Target, the competence protein TfoX from Alphaproteobacteria: MDDDTIHELFATLQPITIRRMFGGKGIYADGRICALVLNDELYLKTDCETASRFEAAGARRWTYQREGAAPVAMPYHTVPDEALDDPDIMAGWARLAMGAAIRHGMKKPPGRVKHPAASRNSKTVV

Starting minibinder, 63 residues: PKWKEFLKERIEEIKKNPKLRENMYSYAPEYLAEFKEENPMSEEEEFEFMDAYIEGVEEIKKQ

Backbone model:
């Protein structure tokens, strides 16, 4: 999945940043990872509030498997196929992914950065 | 390697805060992205990071 397609799919979350990750791509909105492209397939971040909606729509959960170990379920699901062809449907699923990313950030303890001043004048979108 | 020390610190935070255990796997892409902001990584190193993080989380679950 090329970057132009990704920008179109996430039009309602713009601006986004796309970075290489795990041999695929990580998709960031407002400094938060909200989606992954793995094996040319788009996965959206999910959590306990949204996962069942994705699964009811036929989405598959991402499993990560270390060599020689059992696979583990990651909190990401494929996008439902109908979203890939309809920007209004895609906007809805992308908003759910952004919601999960925001909630995940709220659950982290406040970072124990030694020098918060290191983020002064820093732009998260650079 | 710097990423191993970074990862160790994040694992220790999870050990200290039981609430973080509910979503331990979700932190992996976020922590990797955070580290890569200032520290370039090869694709091989990214997978090594992921494997090491998952191993650390699995050890926490055993405790």
């Amino acid at each position: 999945m090329d970057d132009d397609t990704i920008h179109e799919l996430f039009a309602t979350l713009q601006p986004i940043t796309i970075r290489r990750m795990f041999g695929g791509k990580g998709i960031y909105a407002d400094g938060r990872i909200c989606a992954l492209v793995l094996n040319d397939e788009l996965y959206l971040k999910t959590d306990c509030e949204t996962a069942s909606r994705f699964e009811a729509a036929g989405a598959r959960r991402w499993t990560y498997q270390r060599e020689g170990a059992a696979p583990v379920a990651m909190p990401y699901h494929t996008v439902p196929d109908e979203a890939l062809d309809d920007p209004d449907i895609m906007a809805g699923w992308a908003r759910l992914a952004m919601g999960a990313a925001i909630r995940h950030g709220m659950k982290k303890p406040p970072g124990r950065v030694k020098h918060p001043a290191a983020s002064r004048n820093s732009k998260t979108v650079v | 390697p710097k990423w191993k020390e970074f990862l160790k610190e994040r694992i220790e935070e999870i050990k200290k805060n039981p609430k973080l255990r509910e979503n331990m796997y979700s932190y992996a892409p976020e922590y990797l992205a955070e580290f890569k902001e200032e520290n370039p990584m090869s694709e091989e190193e990214e997978f090594e990071f992921m494997d090491a993080y998952i191993e650390g989380v699995e050890e926490i679950k055993k405790q």

The site combined a hydrophobic patch around target Phe22, Tyr64, Met74 and Tyr76 with basic edges, including Arg19, Arg20, Arg66 and the stretch following His104. The binder met it mainly with helices 2 and 3. All structures and binding outcomes here were computed, not measured. Each trial edited the template, meaning the best design up to that point.

Under P29K, predicted affinity moved sharply downward. Binder Pro29 in helix 2 had rested against target Phe22 and Tyr76, whereas the lysine variant could not be placed reliably. Burying a charge among those rings was probably too costly.

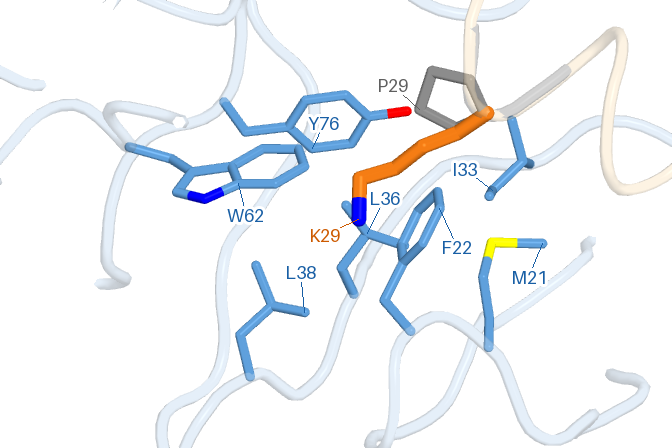
P29K laid onto the earlier pose, with the old side chain gray, the new one orange and target residues, including Phe22, Trp62 and Tyr76, blue. Throughout, dashed lines are the polar contacts of just the one model drawn; a bond that most other predictions lack is treated as absent in the text.

The predicted outcome of Y27W/E30D/K36M was essentially no change, and the template stayed. Binder positions 27 and 30 both kept target His104 but let go of Lys108. Binder Met36 removed a like charge near target Arg20, along with a hydrogen bond to its backbone. Gains and losses may have cancelled.

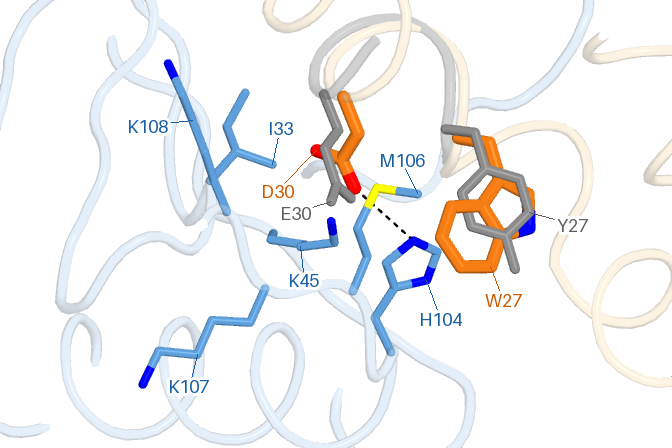
E30D and Y27W near target Lys45, His104 and Lys108.

Carrying Y27W alone, the binder was predicted to bind better and became the template. The larger ring on helix 2 retained target His104 and Lys108 and added Lys107, plausibly because an indole offers lysine's aliphatic stem more surface. Binder Glu34 also gained a salt bridge to target Lys108.

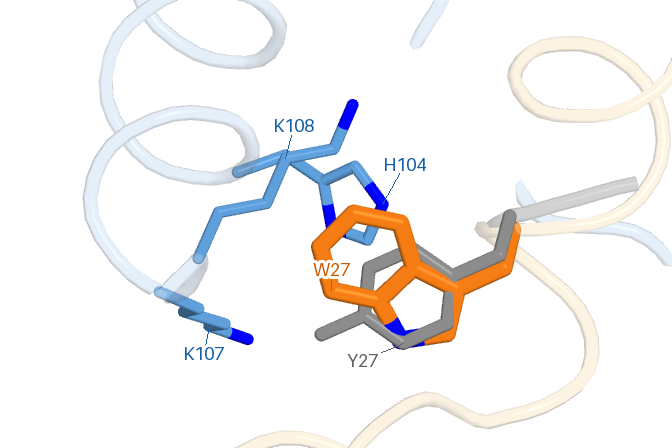
Y27W with target His104, Lys107 and Lys108.

As a result of L20Y, some predicted affinity was lost, and the edit was dropped. The binder's loop leucine had only grazed the target, while tyrosine lay against target Lys108, Pro109 and Pro110. Losses elsewhere, including binder Ser26's hydrogen bond to target Lys45, may have outweighed that packing.

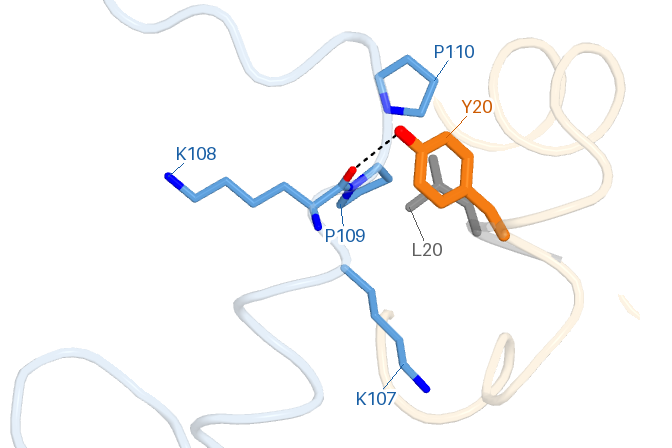
L20Y beside target Lys108, Pro109 and Pro110.

With P29V, modelled binding went up, and the edit was kept. In this template the proline touched only target Tyr76, but valine reached Ile33, Leu36 and Trp62 as well. A small branched hydrocarbon apparently suited the greasy pocket where lysine had fared badly.

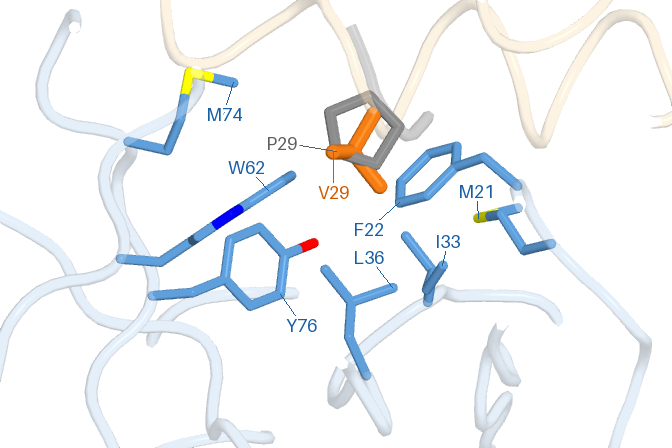
P29V among target Ile33, Leu36, Trp62 and Tyr76.

Under R21Y/S26D/E30D, computed affinity moved upward, and all three entered the template. In the binder's loop, Tyr21 met target Pro109, where arginine had lacked a steady partner. Binder Asp26 traded hydrogen bonds with target His104 for contact with Pro75, and binder Asp30 preserved glutamate's salt bridge to target Lys45. This trial alone could not apportion the credit.

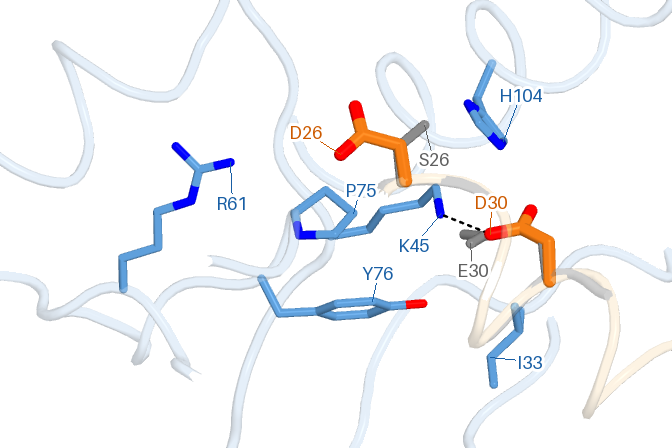
E30D and S26D near target Lys45, Pro75 and His104.

The outcome of W27Y/A33F/E34K was a loss in predicted binding. Binder Tyr27 held only target His104, while binder Phe33 added target Met21 to alanine's contacts with Tyr28 and Ile33. Reversing the charge at binder position 34 removed salt bridges to target Lys108 and Arg112, a likely liability beside so basic a stretch.

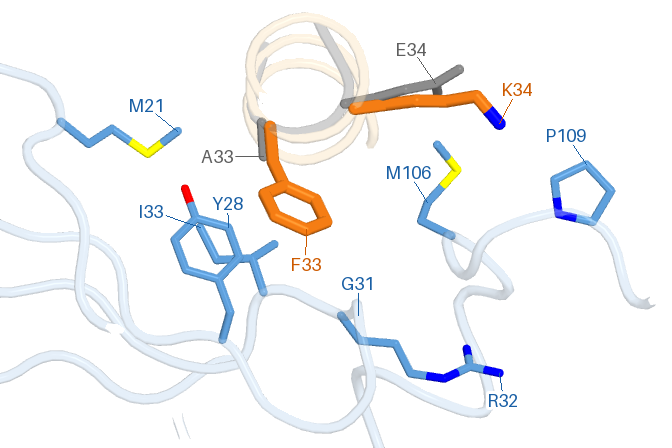
A33F and E34K with target Met21, Tyr28, Ile33 and Pro109.

Carrying the reversion D26S, the binder was expected to bind worse than the template, so Asp26 stayed and evidently contributed in its own right. Both side chains touched target Pro75, which left the difference unexplained locally. Aspartate may have complemented the target's positive charge or steadied helix 2, since binder Ala28, Asp30 and Ala33 all lost packing without it.

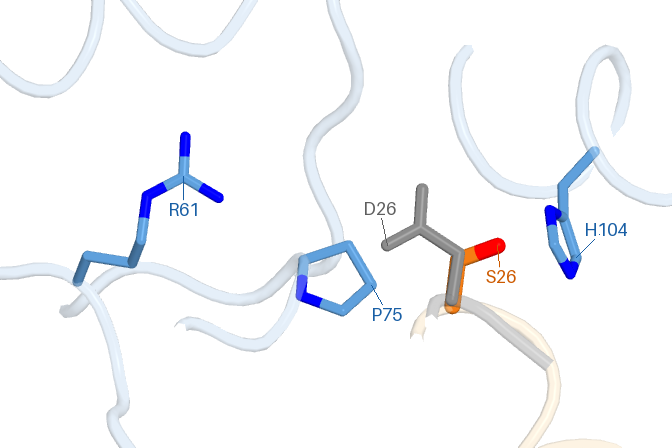
D26S near target Arg61, Pro75 and His104.

As a result of M50L, predicted affinity was neither gained nor lost, and methionine remained. At this helix 3 position, leucine kept target Phe22 and Tyr64 and exchanged Met74 for Trp62. The patch seemed to accept either similarly sized hydrophobic side chain.

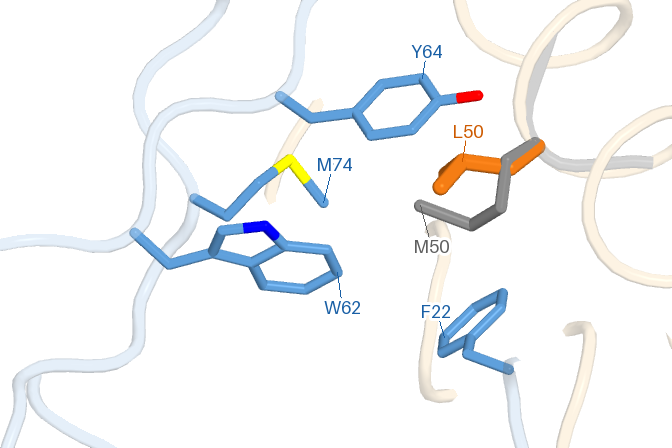
M50L among target Phe22, Trp62, Tyr64 and Met74.

With W27Y alone, modelled binding stayed about level, although tyrosine gave up target Lys107 and Lys108. A new salt bridge from binder Glu22 to target Lys107 may have compensated. Binder Trp27 was retained, but its earlier advantage appeared to depend on context. This also pointed to A33F, E34K or both as the trouble in W27Y/A33F/E34K.

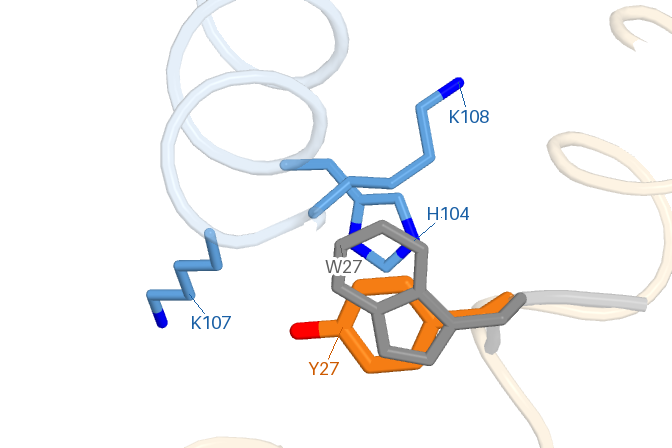
W27Y with target His104, Lys107 and Lys108.

Under K36Y/F47Y/D51M, predicted affinity fell steeply. Binder Tyr36 leaned on target Arg20 without lysine's hydrogen bond. In helix 3, binder Tyr47 lost target Phe22, and neither it nor binder Met51 kept a hydrogen bond to target Tyr64. Adding a hydroxyl to a hydrophobic contact while removing a neighbouring acceptor plausibly hurt, though no edit was isolated.

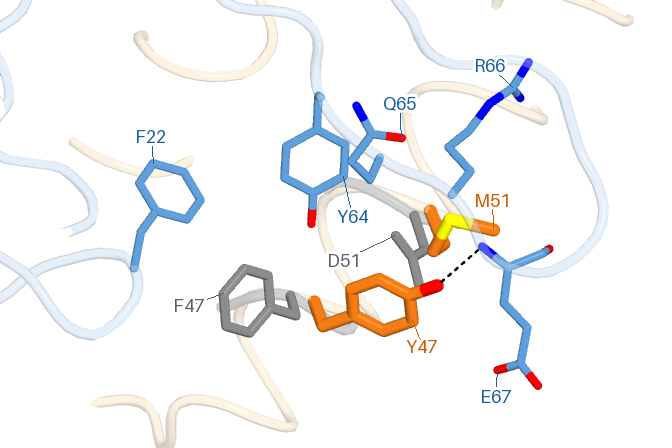
F47Y and D51M near target Phe22, Tyr64 and Arg66.

The outcome of L20Y/Y25K/K36M was an improvement in predicted binding, giving a new template. Binder Tyr20 touched target Pro109 as leucine had, binder Lys25 largely released target Val72, and binder Met36 lost the hydrogen bond to target Arg20. Those changes hardly explained a gain, but binder Glu13 and Trp27 now reached target Pro109, and binder Tyr31 met target Lys108. Since L20Y alone had been unfavorable earlier, the benefit presumably came from its companions or the changed background.

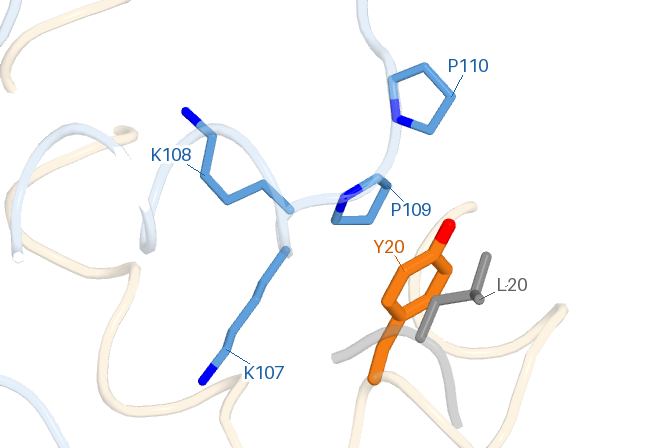
L20Y with target Lys107, Lys108, Pro109 and Pro110.

Carrying V29I/E37Y/E46F, the binder was predicted to bind far worse than the template. Binder Ile29 gained target Leu36 but lost Phe22 and Ile33, perhaps fitting the pocket less well. Binder Tyr37 settled against target Arg19 and His115, where glutamate had made little contact. Binder Phe46 still touched target Phe22 but lost the hydrogen bond to its backbone. Removing two acids near a basic edge could also have contributed.

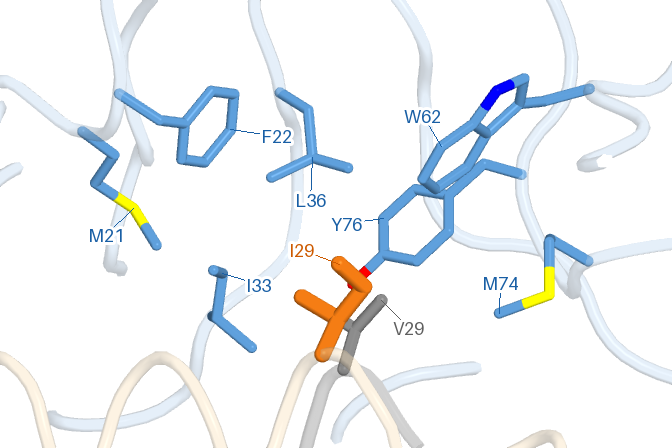
V29I among target Phe22, Ile33, Leu36, Trp62 and Tyr76.

As a result of W27P/Y31Q/E34M, much predicted affinity was lost. Binder Pro27 touched target His104 in place of Lys107, Lys108 and Pro109. Binder Gln31 and Met34 gave up, respectively, packing and a salt bridge with target Lys108. The hold on that target loop was largely dismantled, and proline may also have disturbed helix 2.

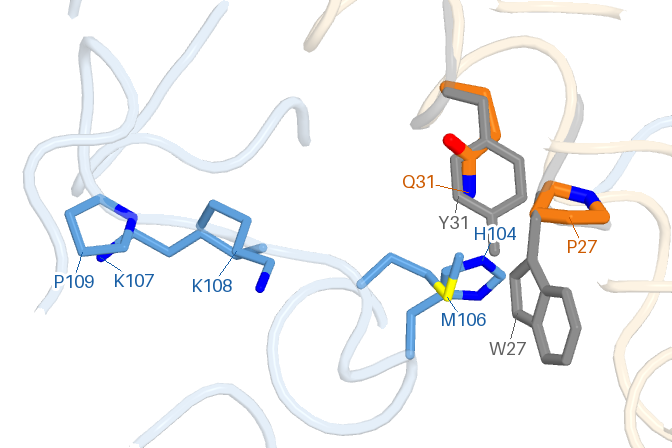
W27P and Y31Q near target His104, Lys107, Lys108 and Pro109.

With E9D, computed binding stayed put, as did the template. The shorter acid on helix 1 lost the salt bridge to target Arg112, suggesting that this pairing contributed little.

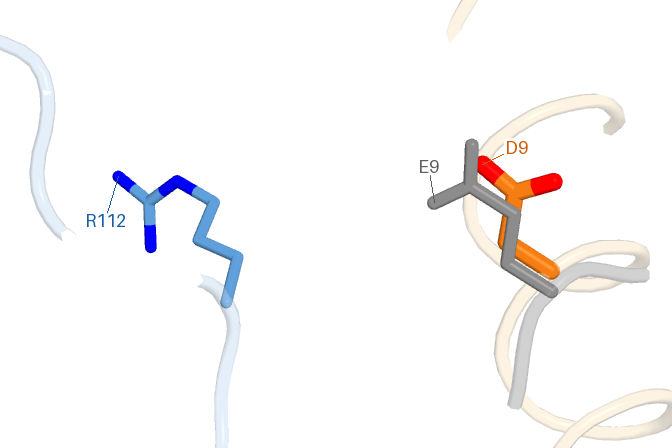
E9D and target Arg112.

Under K25R/E43R/E58D, predicted affinity dropped a long way. Binder Arg25 made firmer contact with target Val72, and binder Arg43 kept glutamate's contacts with target Phe22 and Gly23, but binder Asp58 lost the salt bridge to target Arg66. That loss and a new positive charge near target Arg20 were plausible causes that could not be separated.

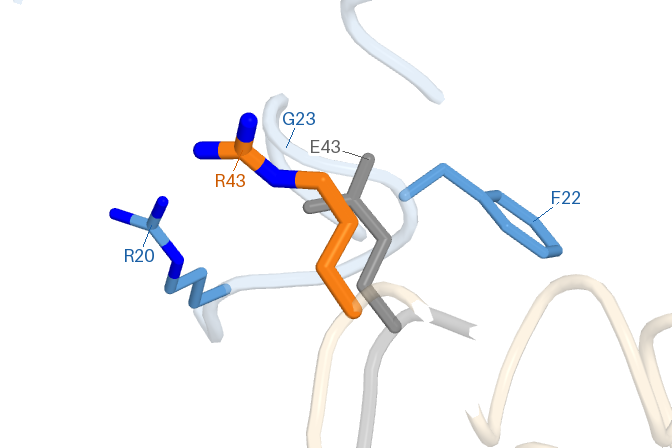
E43R beside target Arg20, Phe22 and Gly23.

The best design overall was the template produced by L20Y/Y25K/K36M. In total it carried L20Y/R21Y/Y25K/S26D/Y27W/P29V/E30D/K36M, had a confidently modelled interface and was predicted to bind far better than the start.

Final sequence: PKWKEFLKERIEEIKKNPKYYENMKDWAVDYLAEFMEENPMSEEEEFEFMDAYIEGVEEIKKQ

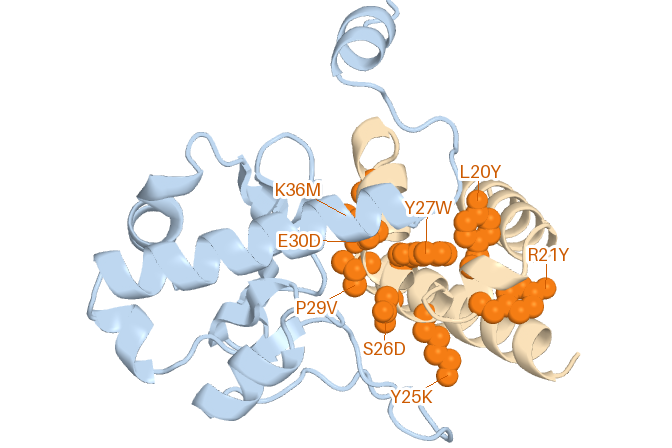
The whole final complex, with the target pale blue, the binder pale orange and side chains that differ from the start as orange spheres.

Against this target, the predictions favored a hydrophobic centre flanked by acids. On binder helix 2, the clearest preferences were valine at 29, facing target Phe22, Ile33, Trp62 and Tyr76, and aspartate at 26. An aromatic suited binder position 27, with tryptophan matching or beating tyrosine. On helix 3, binder Phe47 and either methionine or leucine at 50 covered target Phe22 and Tyr64.

With less certainty, because the edits came in groups, the predictions favored keeping binder Tyr31 and Glu34 against target Lys108, an acid at binder position 30 for target Lys45, and binder Glu43, Glu46, Asp51 and Glu58 along helix 3. They argued against lysine at binder position 29, and against combinations that put proline at 27 or removed or reversed the acids facing the target's basic edges.